# Nanobody design review: an FeS cluster biogenesis protein

The target is the FeS cluster biogenesis domain-containing protein from Halodesulfovibrio.

Target sequence: MFTVTKDARKSLDAHFEDRELASIRIYLAPGGCSGPNLALAMDEPNDDDTVLPADPYTFCINKELLDKTGALTVDIRYEGFVIESANPLGGGGGCSGCGGGCSS

Starting nanobody, numbered sequentially rather than by an antibody scheme: QVQLQESGGGLVQAGGSLRLSCAASGNVDDILRRGWYRQAPGKEREFVAGILLDDTYYADSVKGRFTISRDNAKNTVYLQMNSLKPEDTAVYYCAALLYFEEENYWGQGTQVTVSS

The two are predicted to dock like this:
């Protein structure tokens, strides 16, 4: 199951109001302060991807990554876009000792 | 890319007020989030206030005293700081996060010093 929340849609609508729509990749970003997390980038689907439609937007994600995440929800919070997965990913709540001012 | 320029810092007595400004230039239409952070000597940079879409956010330590606002025509955000306390002494940084990026752009910082 793939869901894009109302607030996340509102943010995407604002960004793409005056622009050409582009495909949006969900990917596993390397460890920041919180450890590995899912993130968004503009990118075109390839043969190793599954396409996740959320009209008018098109998302893509690597097939093997999707098998690991399970169901996905794209939300937005003050820290930016947050992609929650049904299955826990590596990093397991990880950077509890991150005293540094992680960006976000 | 964006460039951020803070202004309005200075020395003020406890109980006083200051207004900080942060002007943005460059790819300003790509900005998702604007915010203010601060860093006191020997401490980590901490969140102060921010705007994302039409919502404002504040750290508990500044709620009721600080107000963030924006002027879209000038691509500028403001931090109105009232009832200032010595513990508000810090370098204040403005920040912007662009759509589909993971890290903030930062201004150079402006010193705020609150004397007792």

All structures and binding effects described here are computed predictions, not measurements.

## CDR3 at the target helix and CDR1 at target Y78

Round 1 makes the replacement Y99->S in the binder's CDR3. The tyrosine lies against target S11, H15 and F81 and hydrogen-bonds to both the side chain and backbone of S11. The variant is predicted to be a far worse binder than the start, which remains the working design. No reliable bound structure emerges, probably because serine is too short to span the surface the ring covers.

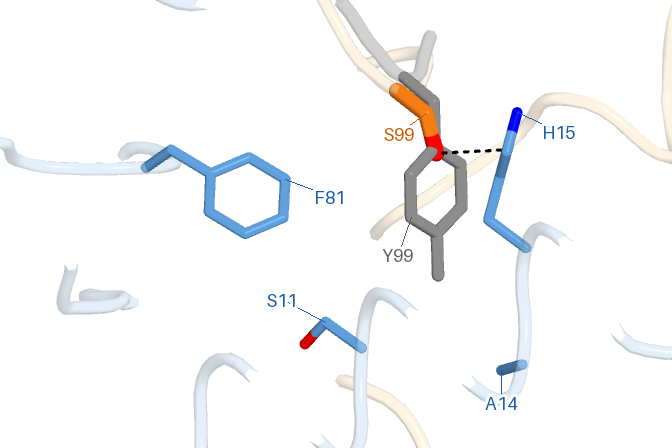
Y99->S beside target S11, A14, H15 and F81, with the old side chain gray, the new one orange and target residues blue. In every panel, a dashed line is a polar contact in that particular model; a bond that most other predictions lack is treated as absent in the text.

Round 2 tries R34->Q in CDR1, where the arginine's backbone hydrogen-bonds to target Y78. The variant is expected to bind about as well and is not kept. Glutamine makes the same bond, consistent with a contact that needs only the main chain.

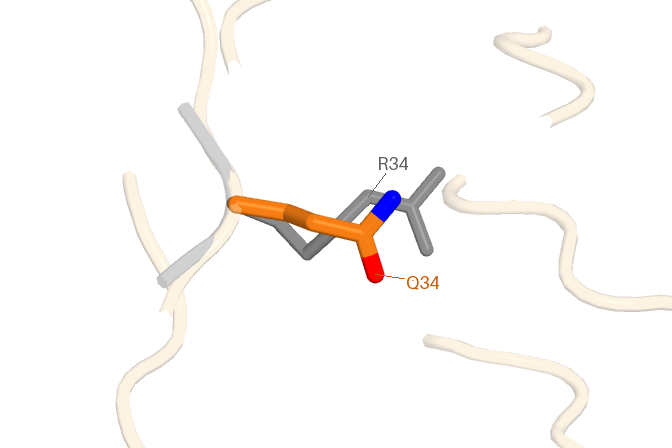
R34->Q, with no target residue near enough to be drawn.

Round 3 tests R33->K. The arginine rests on target Y78 and E79 and hydrogen-bonds to the backbone of each. The modelled variant associates more readily and becomes the working design. Lysine retains both interactions with Y78 but neither with E79, so the contacts alone do not explain the gain.

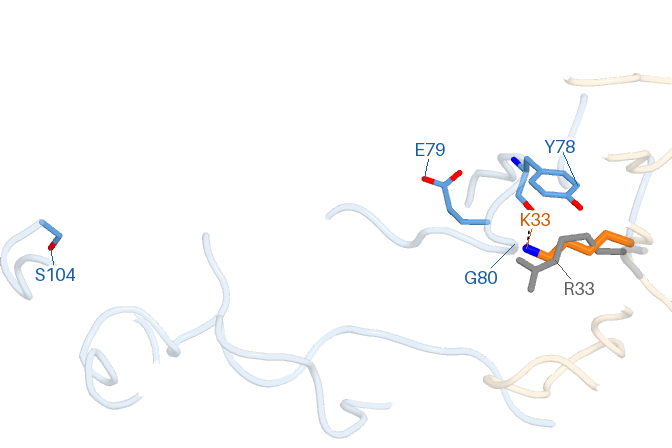
R33->K near target Y78, E79 and G80.

Round 4 combines G35->R in CDR1 with L53->Y in CDR2. The glycine only grazes target Y78, while the leucine sits against target S11. Predicted binding is severely impaired, and neither replacement is kept. The binder finds no convincing placement. Added bulk may crowd the interface, but either change could be responsible.

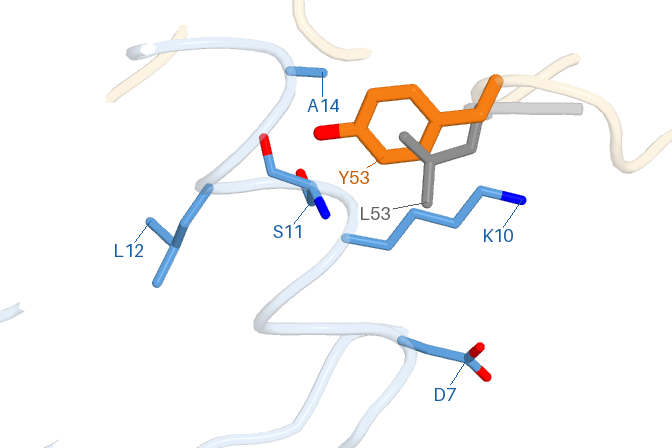
L53->Y, overlaid on the earlier design's pose, near target D7, K10, S11 and A14.

## The target helix and neighbouring R19

Round 5 puts Y99->N where the tyrosine meets target S11, H15 and F81. The variant is computed to be a far worse binder than the working design, and its position on the target is uncertain. Asparagine can form hydrogen bonds, so polarity alone seems insufficient here.

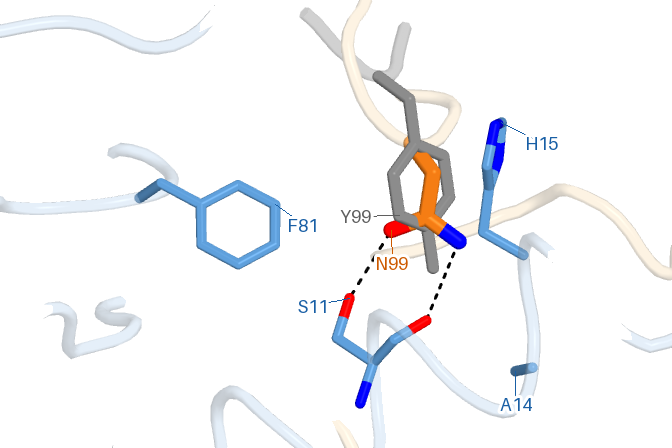
Y99->N beside target S11, H15 and F81.

Round 6 makes D30->V in CDR1, replacing an aspartate that forms a salt bridge with target R19. The variant is predicted to bind worse, so aspartate stays. Valine touches target H15 instead, a contact that apparently cannot repay the lost charge pair.

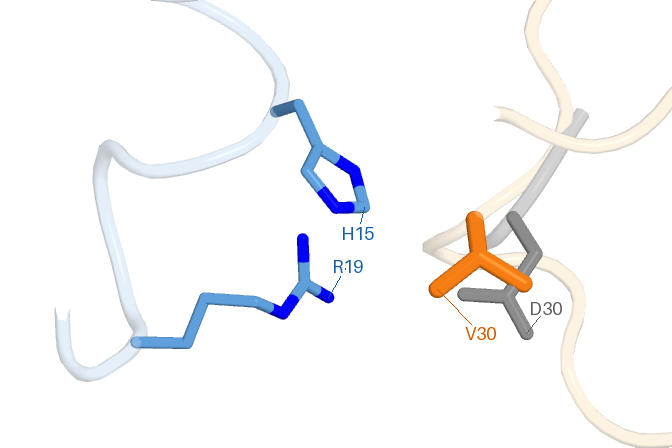
D30->V with target H15 and R19.

Round 7 tries F100->L in CDR3, where the phenyl ring nestles among target L12, H15, F16, L40 and M42. The variant is expected to associate far less readily and is dropped. The model yields no dependable complex. Leucine is hydrophobic too, but probably lacks the size and flat shape to fill this largely nonpolar pocket.

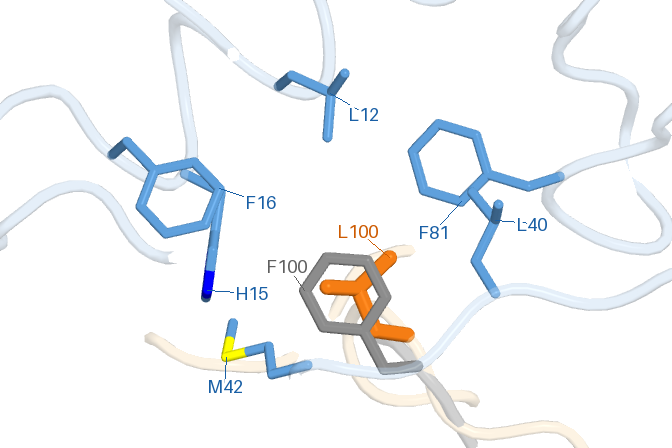
F100->L among target L12, H15, F16, L40 and M42.

Round 8 tests Y99->G, removing the side chain that contacts target S11, H15 and F81. Computed binding is greatly impaired, and tyrosine stays. No bound arrangement is well supported. Glycine presumably leaves the surface uncovered and may also loosen the loop.

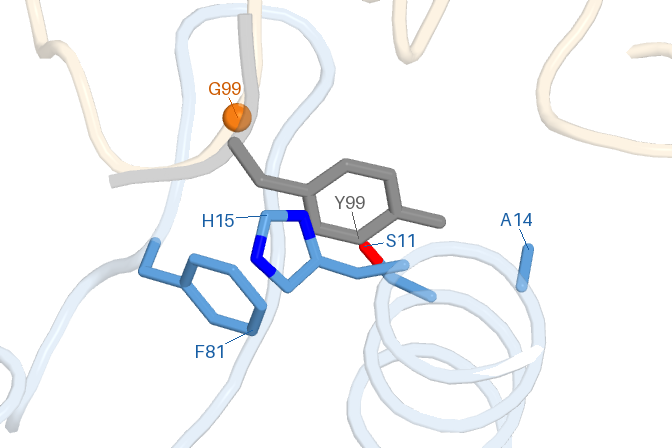
Y99->G beside target S11, H15 and F81.

Round 9 places Y99->I at the same contact with target S11, H15 and F81. The variant is modelled as a far worse binder, with no trustworthy placement, and is set aside. A branched hydrocarbon appears unable to stand in for the ring and its hydroxyl.

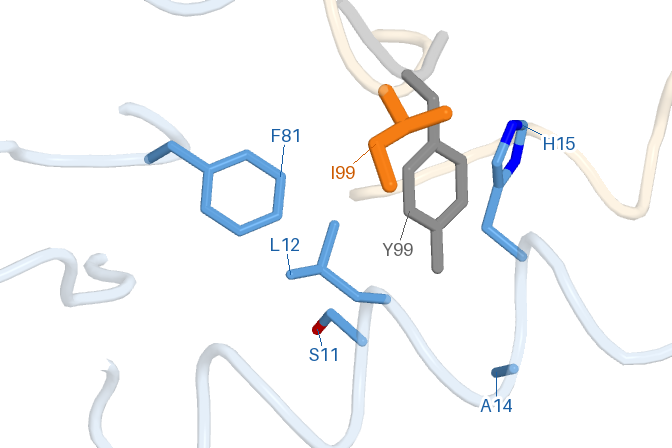
Y99->I near target S11, L12, H15 and F81.

## CDR2 and the surface from target Y78 to the helix

Round 10 makes Y57->M in CDR2, where the tyrosine leans on target Y78. The variant is predicted to bind worse and is not retained. Methionine still touches Y78, which gains a hydrogen bond from binder Y37 but loses the one with the backbone of binder R34. A flexible chain may support the target's ring less well than another ring does.

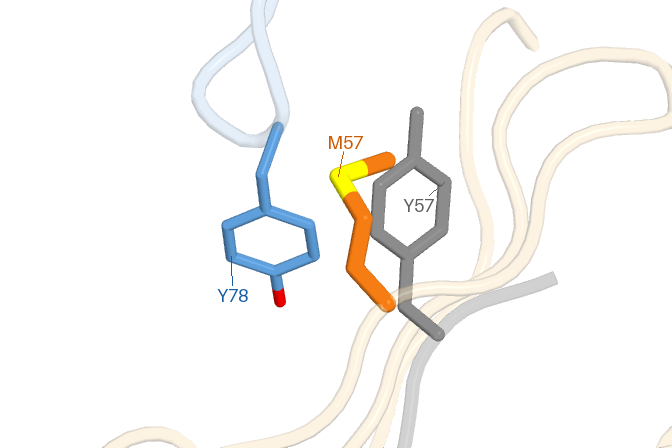
Y57->M next to target Y78.

Round 11 tries I51->L at a CDR2 residue that only brushes target Y78. The variant is expected to associate about as readily as the working design, which keeps isoleucine. Leucine's contact is just as marginal, which likely explains why the exchange matters little.

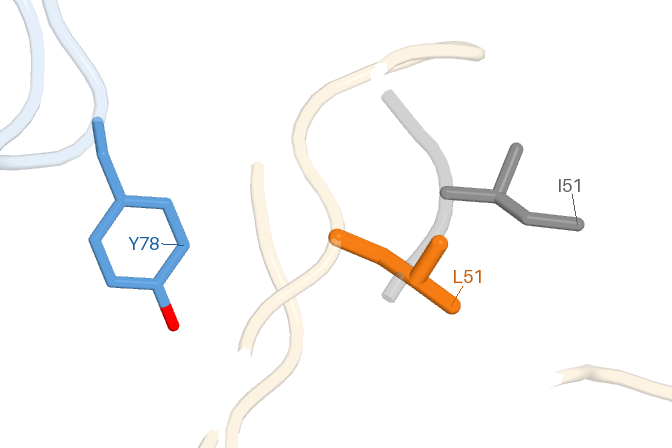
I51->L near target Y78.

Round 12 pairs K33->N with L52->R. The lysine touches target Y78 and hydrogen-bonds to its backbone, while the leucine lies against target I76 and Y78. Predicted binding is improved, and both replacements enter the working design. Asparagine preserves the lysine's contacts, and arginine keeps I76 but leaves Y78. The backbone of binder G35 gains a hydrogen bond to target Y78, while binder D54 loses a salt bridge with target K10 and binder Y99 loses its bond to the target S11 side chain. Polar residues may suit these positions, but neither replacement can be credited separately.

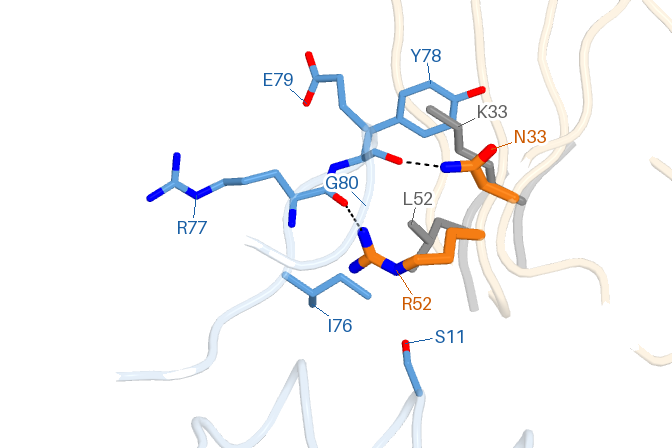
K33->N and L52->R with target S11, I76, R77 and Y78.

Round 13 tests Y99->L. The tyrosine still covers target S11, H15 and F81 and bonds to the S11 backbone. The variant is computed to be a far worse binder and is discarded. Leucine contacts target H15, F16 and F81 but not S11. Binder F100 trades target H15 and F16 for F81, the backbone of binder I31 bonds to target H15, and binder L97 meets target E79. The tyrosine may therefore both grip the helix and position its neighbour.

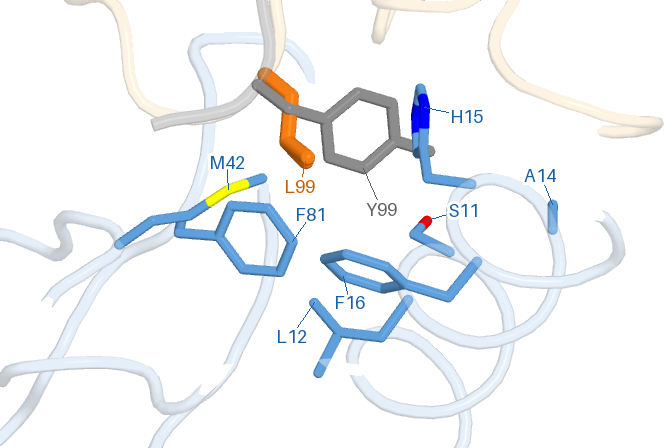
Y99->L among target S11, H15, F16 and F81.

Round 14 combines G35->W and R52->N. The glycine's backbone hydrogen-bonds to target Y78, and the arginine rests on target I76. The variant is predicted to bind far worse, and neither change is kept. Tryptophan lies against Y78 without the backbone bond, while asparagine keeps I76 and bonds to target S11. Binder L32 and E102 gain contacts with target G80 and Y27, respectively, but binder R34 loses its bond to Y78 and binder F100 leaves target H15. Binder D55 also approaches the like-charged target D7. The large indole may shift the whole binder, although the two replacements cannot be disentangled.

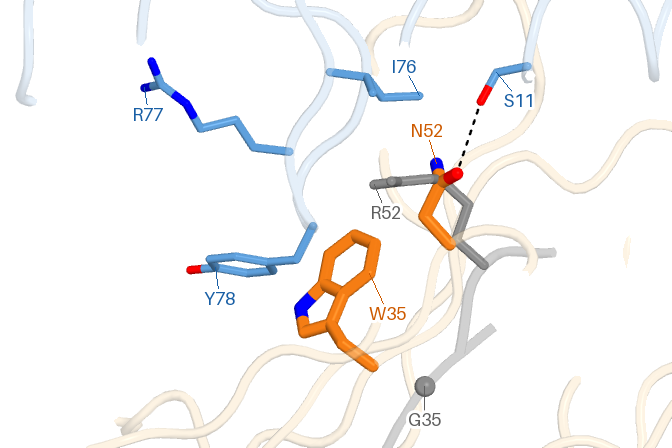
G35->W and R52->N with target S11, I76, R77 and Y78.

Round 15 makes G50->V in CDR2, where glycine scarcely reaches target Y78. The modelled variant associates more readily and becomes the working design. Valine sits against Y78, which loses its side-chain packing with binder N33 and its bonds to the backbones of binder R34 and G35. Filling space beside the ring with a small hydrophobic group plausibly outweighs those losses.

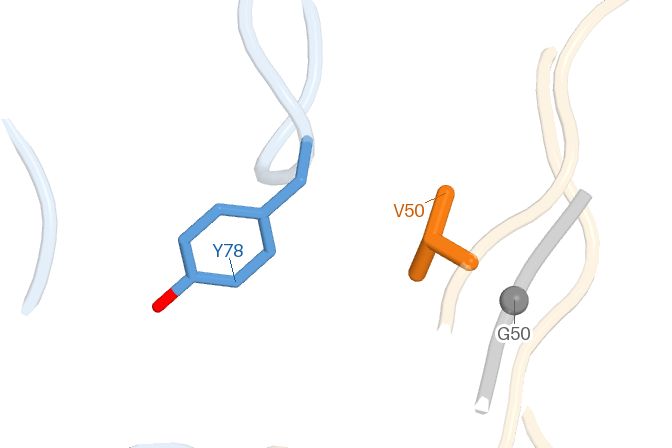
G50->V beside target Y78.

## The pocket near target M42 and the surface around F81

Round 16 tries F100->R, where the ring is surrounded by target L12, H15, F16, I24, L40 and M42. Expected binding is severely impaired, so phenylalanine stays. No credible complex results, likely because arginine matches the pocket's shape poorly and would have to bury a charge.

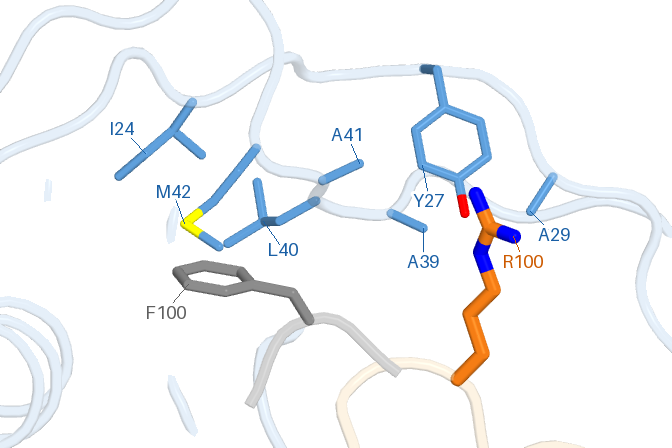
F100->R, overlaid on the earlier design's pose, near target I24, Y27, L40 and M42.

Round 17 tests L32->M in CDR1, where leucine contacts target I76 and F81. The variant is predicted to be a worse binder and is dropped. Methionine keeps both contacts and adds target G80, but binder R52 loses a hydrogen bond it makes to target S11 in the working design. The longer, more flexible chain may disturb the fit nearby.

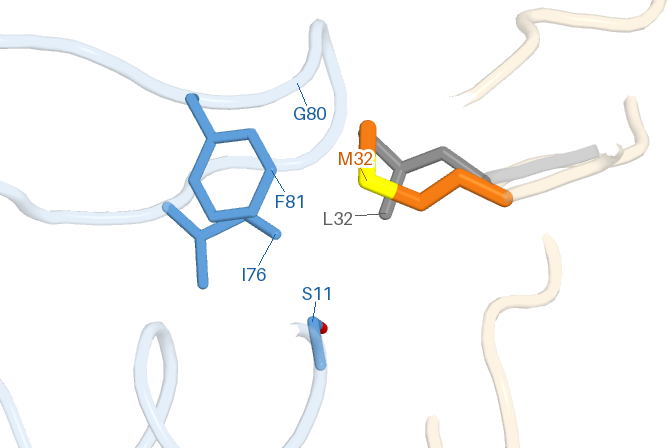
L32->M with target S11, I76, G80 and F81.

Round 18 makes L97->G in CDR3, where leucine only skims target E79 and G80. The variant is computed to bind worse, so leucine remains. Glycine has no consistent target contact, while binder L32 reaches target G80 and binder F100 reaches target A41. These contacts do not explain the loss, though glycine could make CDR3 too mobile.

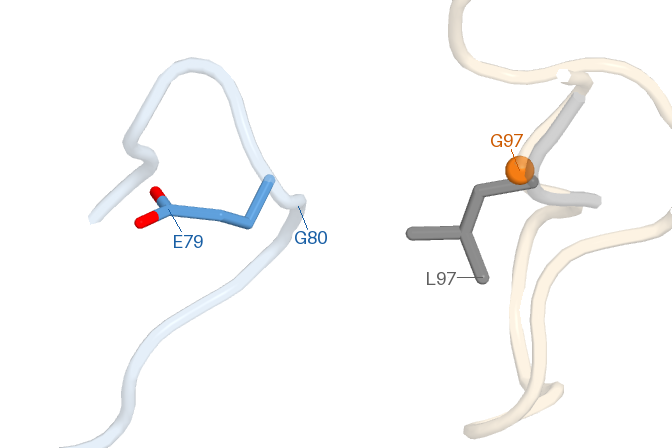
L97->G near target E79 and G80.

## The interface as a whole

The best design comes from round 15 and carries R33->N, G50->V and L52->R relative to the start. It is predicted to bind far better than the starting nanobody, with a confidently modelled interface.

Final sequence: QVQLQESGGGLVQAGGSLRLSCAASGNVDDILNRGWYRQAPGKEREFVAVIRLDDTYYADSVKGRFTISRDNAKNTVYLQMNSLKPEDTAVYYCAALLYFEEENYWGQGTQVTVSS

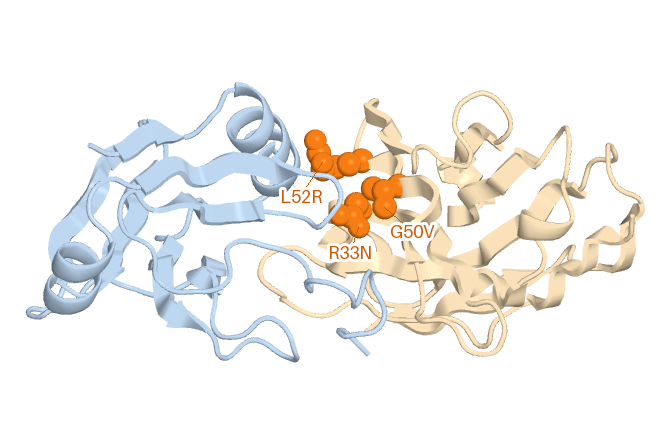
The final complex, with the target pale blue, the binder pale orange and side chains that differ from the start as orange spheres.

The predictions favor two aromatic anchors in the binder's CDR3. Y99 lies on the target helix and bonds to the backbone of target S11, and none of the small, polar or aliphatic substitutes tried comes close. F100 occupies the adjoining hydrophobic pocket, where neither leucine nor arginine serves.

Around target Y78, they favor a compact hydrophobic residue at binder position 50 and tyrosine over methionine at 57, alongside framework F47. Binder N33 and R52 are favored as a pair, with N33 bonding to the backbone of target Y78, and R52 resting on target I76 while bonding to target S11 and the R77 backbone. The predictions also favor an acidic residue at binder position 30 opposite target R19, and leucines at 32 and 97. Binder positions 34 and 51 tolerate the replacements tried.

The changes to avoid are removing either CDR3 anchor, breaking the salt bridge to target R19 and putting glycine at binder position 97. Bulk at binder position 35 is also suspect, though it appears only together with other replacements.